The target is an exo-alpha-sialidase from Hyphomicrobiales, possibly a single domain of it: MGEAGNTCPESDKTGSVSRDAGETWSVVGPLPEKLIDLAASAKDTDTIYAATEGGLSVSRDGGQTWETIVDGAPVSLVEVTADGSVYAFVVGRGLVRSAEAALNFAPLSSGLSDRILLHLAVDPTDKDRIFVASHQSDILASTDGGANWTELGR

The starting binder is a nanobody, numbered sequentially along its chain: QVQLQESGGGLVQAGGSLRLSCAASGRTDSISQMGWFRQAPGKEREFVAAVILVLGITYNADSVKGRFTISRDNAKNTVSLQMNSLKPEDTAVYYCAADTGFTLDFEKYKYWGQGTQVTVSS

All structures and effects on binding here are a model's predictions, presumably reasonable but not measured.

## Candidate 1

The binder's Tyr59, in CDR2, only grazes the target's Pro74. What does Y59V do?

Predicted binding is weaker. Val59 makes no steady contact, and the binder's Leu55 leaves target Ser76, although its Ile57 reaches target Ile36. The tyrosine may help position the loop.

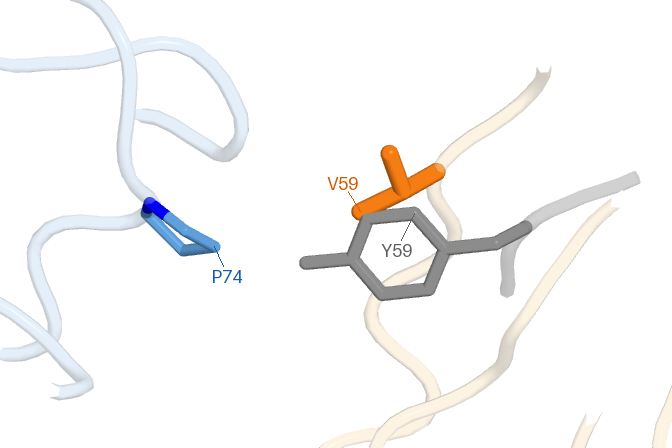
Y59V near target Pro74, with the old side chain gray, the new one orange and the target blue. Each close-up shows one of several predicted models, with close polar atoms joined by dashes; the description keeps to bonds found in a majority of the models.

## Candidate 2

In the binder, Leu55 of CDR2 rests against target Ser76 and Ile116, while Phe102 of CDR3 brushes target Val91 and Gly92. How do L55K and F102L fare together?

The candidate ranks far worse, with no reliable placement on the target. A charge beside the nonpolar Ile116 could be costly, but so could losing the ring.

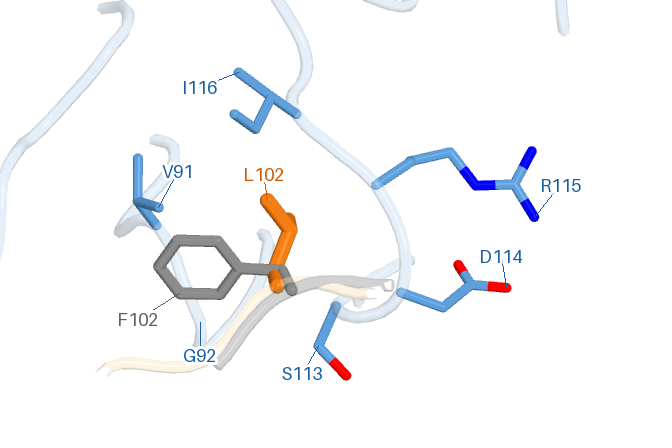
F102L, overlaid on the earlier pose, near target Val91, Gly92 and Ile116.

## Candidate 3

What if F102L instead accompanies I57L, in CDR2, where the binder's isoleucine lies against target Glu53 and Pro74?

The predicted effect is negative, and the pose is again uncertain. Both mutations keep nonpolar side chains, so shape or size probably matters at one site or both.

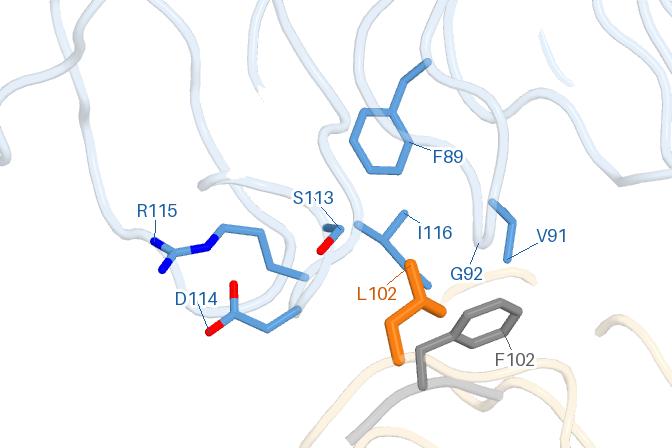
F102L near target Phe89, Val91 and Ile116.

## Candidate 4

F102Y adds a hydroxyl to the binder ring that skims target Val91 and Gly92. Does that matter?

It brings a predicted gain, and this candidate becomes the current lead. Tyr102 contacts target Val91, Asp114, Arg115 and Ile116. A ring with a polar tip plausibly suits this mix of nonpolar and charged residues, though no hydrogen bond appears.

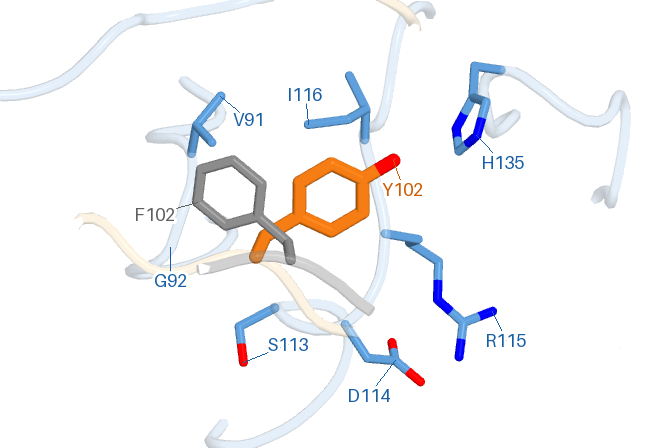
F102Y beside target Val91, Asp114, Arg115 and Ile116.

## Candidate 5

The binder's Asp29, in CDR1, has no lasting contact with the target. What comes of D29Y?

It ranks worse than the current lead. Tyr29 makes no steady contact either, so the contacts leave the loss unexplained.

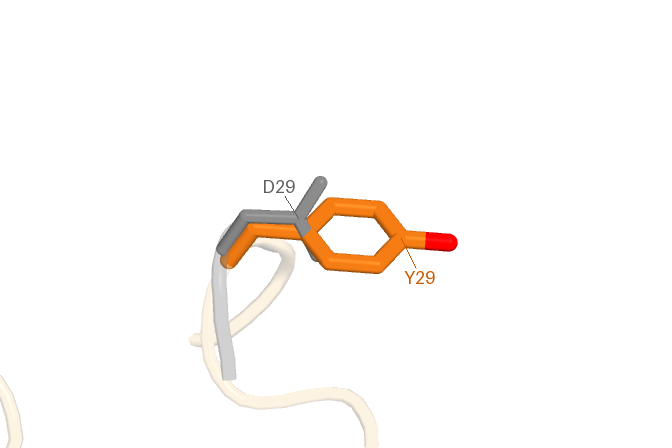
D29Y, with no target residue close enough to draw.

## Candidate 6

In the current lead, Val54 of CDR2 touches target Ile116 and His135, and Leu104 of CDR3 touches target Ala73. What happens when V54I and L104F enlarge both?

Predicted binding is stronger, and both mutations join Tyr102 in the current lead. Ile54 keeps the same partners, while Phe104 spreads across Ala73, Pro74 and Val91. Covering more nonpolar surface may help, though neither mutation is tested alone.

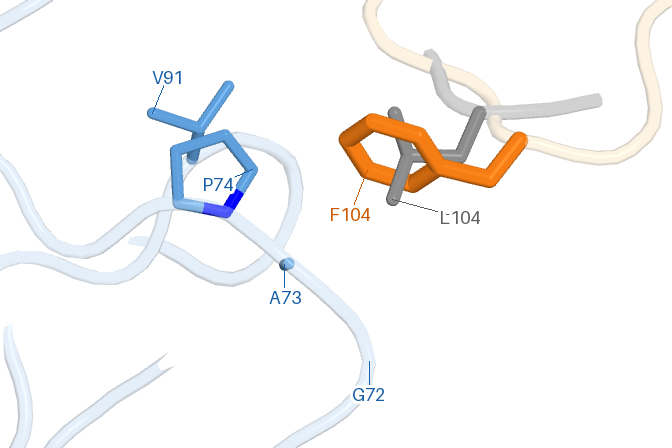
L104F beside target Ala73, Pro74 and Val91.

## Candidate 7

The binder's Ile52, in CDR2, shares target Pro74 with Ile57, and its Tyr102 spans target Val91 and Asp114 through Ile116. Where do I52M, I57L and Y102S lead?

They produce a large predicted loss and no dependable pose. Serine probably cannot cover what the ring did, but both changes beside Pro74 could also contribute.

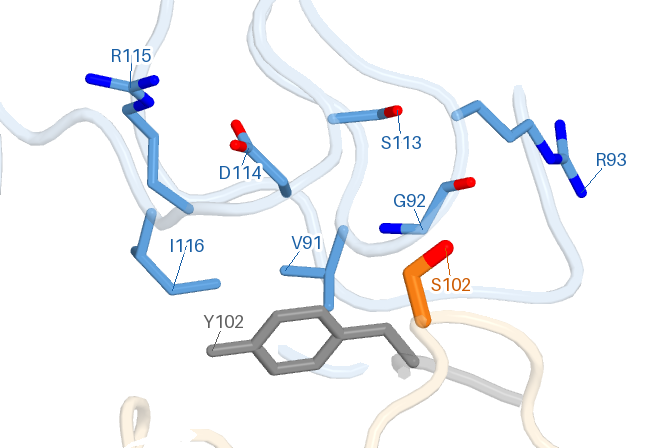
Y102S, overlaid on the earlier pose, near target Val91, Arg115 and Ile116.

## Candidate 8

I54L alters the binder's contact with target Ile116 and His135, Y102N replaces the ring between target Val91 and Arg115, and F104Y adds a hydroxyl over target Ala73, Pro74 and Val91. How does the trio rank?

It ranks far worse, and the pose shifts. Leu54 trades Ile116 for target Leu118, and Tyr104 loses Val91. Asn102 reaches target Phe89 and hydrogen-bonds to the backbone of target Gly92, while the binder's Ser30 bonds to His135. These new bonds may not compensate for the altered packing.

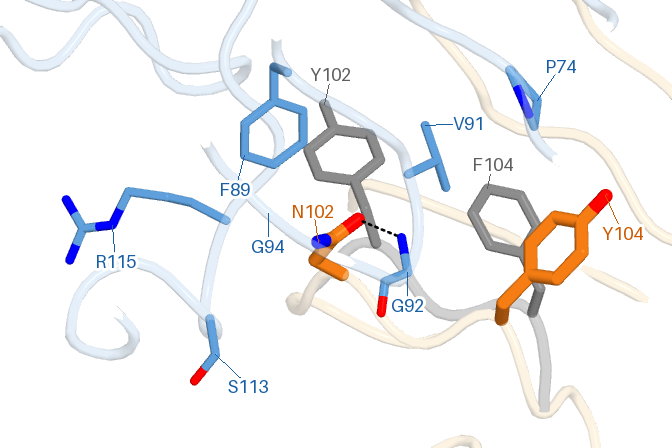
Y102N and F104Y, with the old binder overlaid on the new pose, near target Pro74, Phe89, Val91 and Gly92.

## Candidate 9

The binder's Ile54 meets target Ile116 and His135, Ile57 meets target Glu53 and Pro74, and Tyr102 lies between target Val91 and Arg115. What follows from I54Y, I57V and Y102H?

Predicted binding is much weaker, with no convincing pose. Tyrosine may crowd position 54, while the smaller valine and histidine may leave gaps.

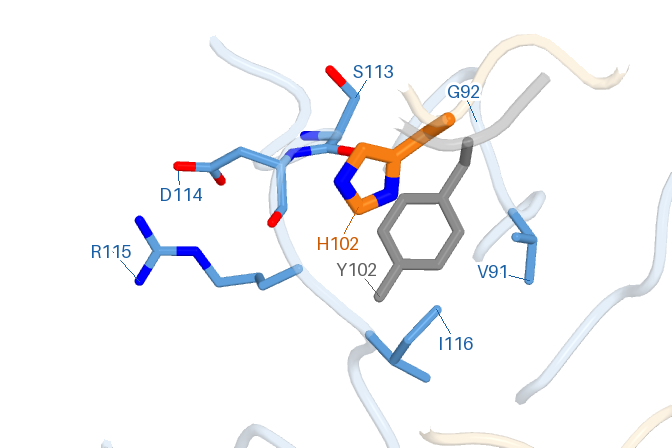
Y102H, overlaid on the earlier pose, near target Val91, Asp114 and Ile116.

## Candidate 10

I57R puts a positive charge where the binder touches target Glu53 and Pro74, while Y102V and F104M remove the two rings that share target Val91. What is the net effect?

The predicted effect is strongly negative, and the model cannot place the binder reliably. Any attraction to Glu53 may be outweighed by lost ring packing.

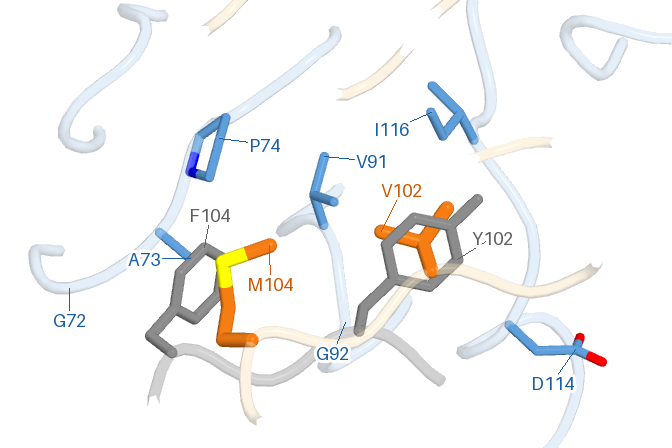
Y102V and F104M near target Ala73, Pro74, Val91 and Ile116.

## Candidate 11

In the current lead, Leu55 leans on target Ile116. How does L55F compare?

This single mutation ranks far worse and leaves the pose uncertain. Both side chains are nonpolar, so the rigid, bulkier ring probably fits poorly.

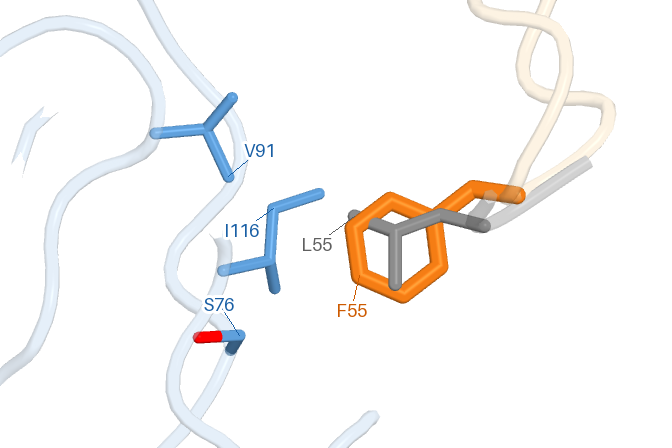
L55F near target Ser76, Val91 and Ile116.

## Candidate 12

The binder's Tyr59 sits just within reach of target Glu53 and Pro74. What does the larger ring of Y59W bring?

The result is a predicted loss, even though Trp59 settles against Pro74. The contacts offer no clear reason.

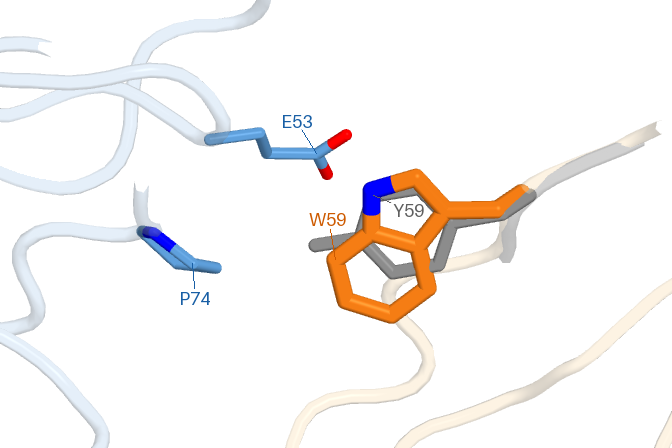
Y59W beside target Glu53 and Pro74.

## Candidate 13

L55I keeps the size of the binder side chain on target Ile116 but moves its branch. Does the ranking change?

Predicted binding is weaker. Ile55 still touches Ile116, and the binder's Ile54 gains target Gln136. Branching nearer the backbone may suit this loop less well.

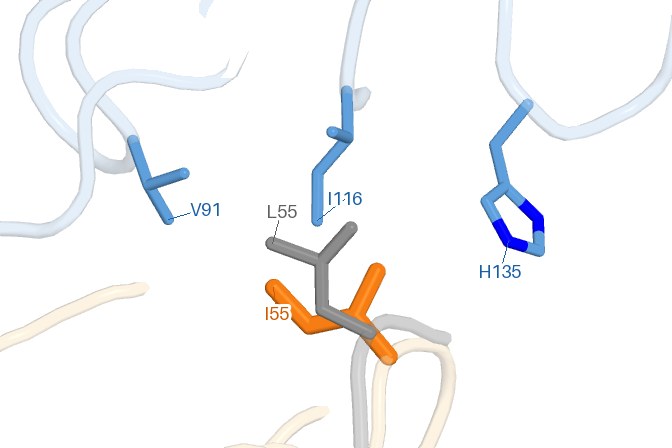
L55I near target Val91, Ile116 and His135.

## Candidate 14

I54L reshapes the binder residue on target Ile116 and His135, and Y59M replaces the ring at the fringe of target Glu53 and Pro74. How does the pair do?

It ranks far worse, in a shifted pose. Met59 contacts target Ala73 and Pro74, but Leu54 only skims His135. The binder's Ile57, Tyr102 and Phe104 lose Glu53, Val91 and Ala73, respectively. Contacts gained elsewhere apparently do not make up for this.

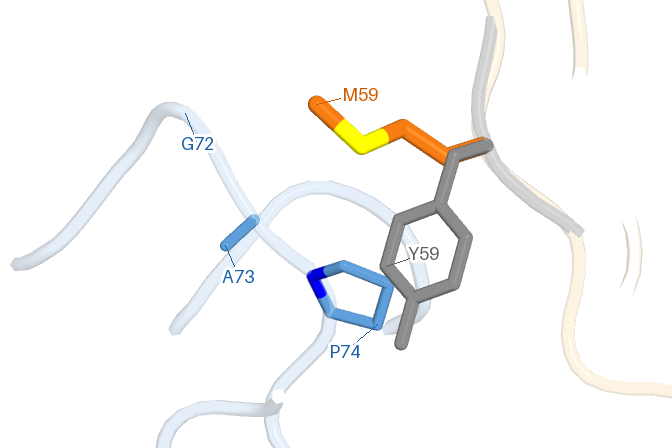
Y59M, with the old binder overlaid on the new pose, near target Ala73 and Pro74.

## Candidate 15

The binder's Leu55 covers target Ile116, Ile57 covers target Glu53 and Pro74, and Phe104 covers target Ala73, Pro74 and Val91. What do L55P, I57S and F104Q do?

The predicted loss is large, and no trustworthy pose emerges. Two nonpolar contacts turn polar and proline constrains the backbone, any of which could be responsible.

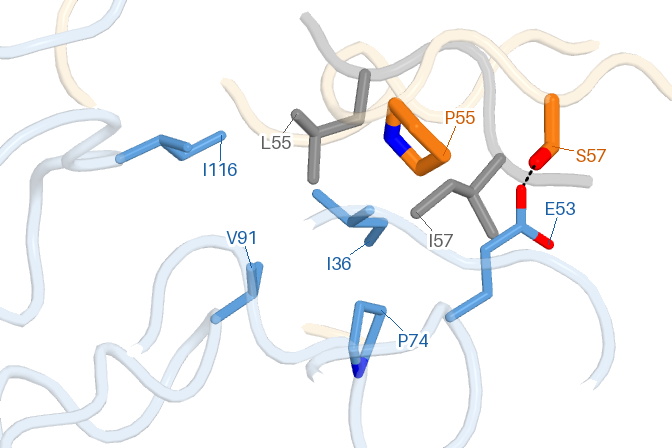
L55P and I57S near target Glu53, Pro74 and Ile116.

## Candidate 16

D29Y changes a binder residue with no steady partner, Y102W enlarges the ring on target Val91 and Asp114 through Ile116, and F104L restores leucine where phenylalanine covers target Ala73, Pro74 and Val91. How do they combine?

The candidate ranks better and becomes the current lead, in a shifted pose. Trp102 lies against target Phe89, Val91 through Gly94, and Ser113. Its backbone hydrogen-bonds to that of Gly92, and it also bonds to the backbone of target Leu112, presumably through its ring NH. Leu104 now touches Val91 and Gly92.

In CDR1, Tyr29 meets target Gln136, Ser30 makes a backbone hydrogen bond to target His135, and Ser32 contacts His135 and Ile116, which Leu55 leaves. Since D29Y alone gives a predicted loss, its usefulness may depend on this pose. No single mutation can take the credit.

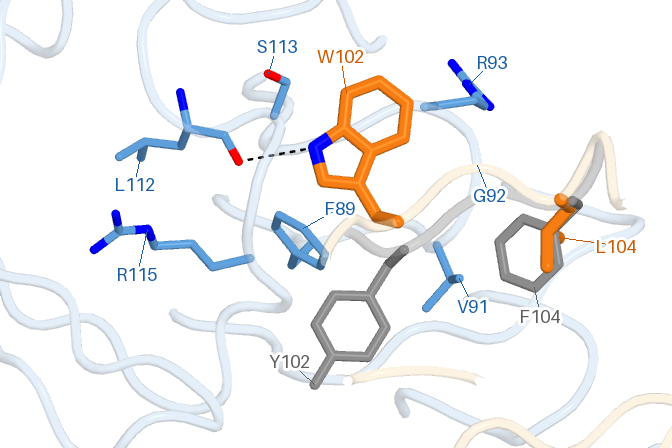
Y102W and F104L, with the old binder overlaid on the new pose, near target Phe89, Val91, Gly92 and Leu112.

## What the predictions favor

Candidate 16 is the best overall, ranking far above the start with a confidently predicted interface. It carries D29Y, V54I and F102W: QVQLQESGGGLVQAGGSLRLSCAASGRTYSISQMGWFRQAPGKEREFVAAVILILGITYNADSVKGRFTISRDNAKNTVSLQMNSLKPEDTAVYYCAADTGWTLDFEKYKYWGQGTQVTVSS

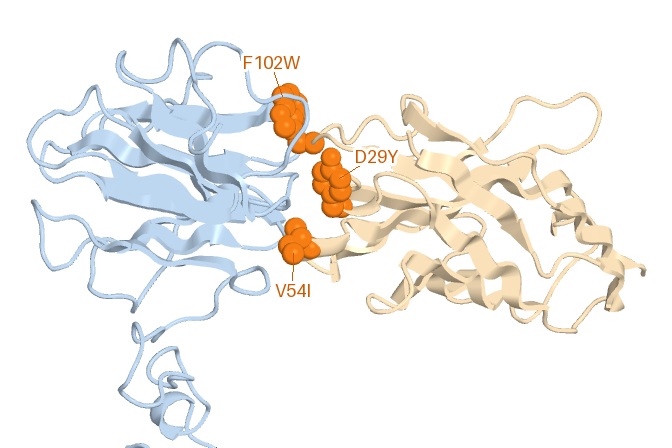
The final complex, with the target pale blue, the binder pale orange and side chains that differ from the start as orange spheres.

The predictions favor a large aromatic residue with a polar group at binder position 102, beside target Val91. Tyrosine improves on phenylalanine, and tryptophan features in the best design. Every candidate with a smaller residue there ranks worse, though always alongside other mutations. Position 104 appears to suit nonpolar leucine or phenylalanine, depending on the pose.

In CDR2, they favor branched nonpolar side chains: Ile54 against target Leu118 and His135, Leu55 against target Ser76, and Ile57 against target Glu53 and Pro74. In the final pose, CDR1 adds Tyr29 and two small serines around target Ile116, His135 and Gln136.

They argue against replacing Leu55, even with isoleucine, or the peripheral Tyr59. Charged or polar substitutions in CDR2 also look risky, although they appear only in combinations. Extra contacts or hydrogen bonds alone do not guarantee stronger predicted binding.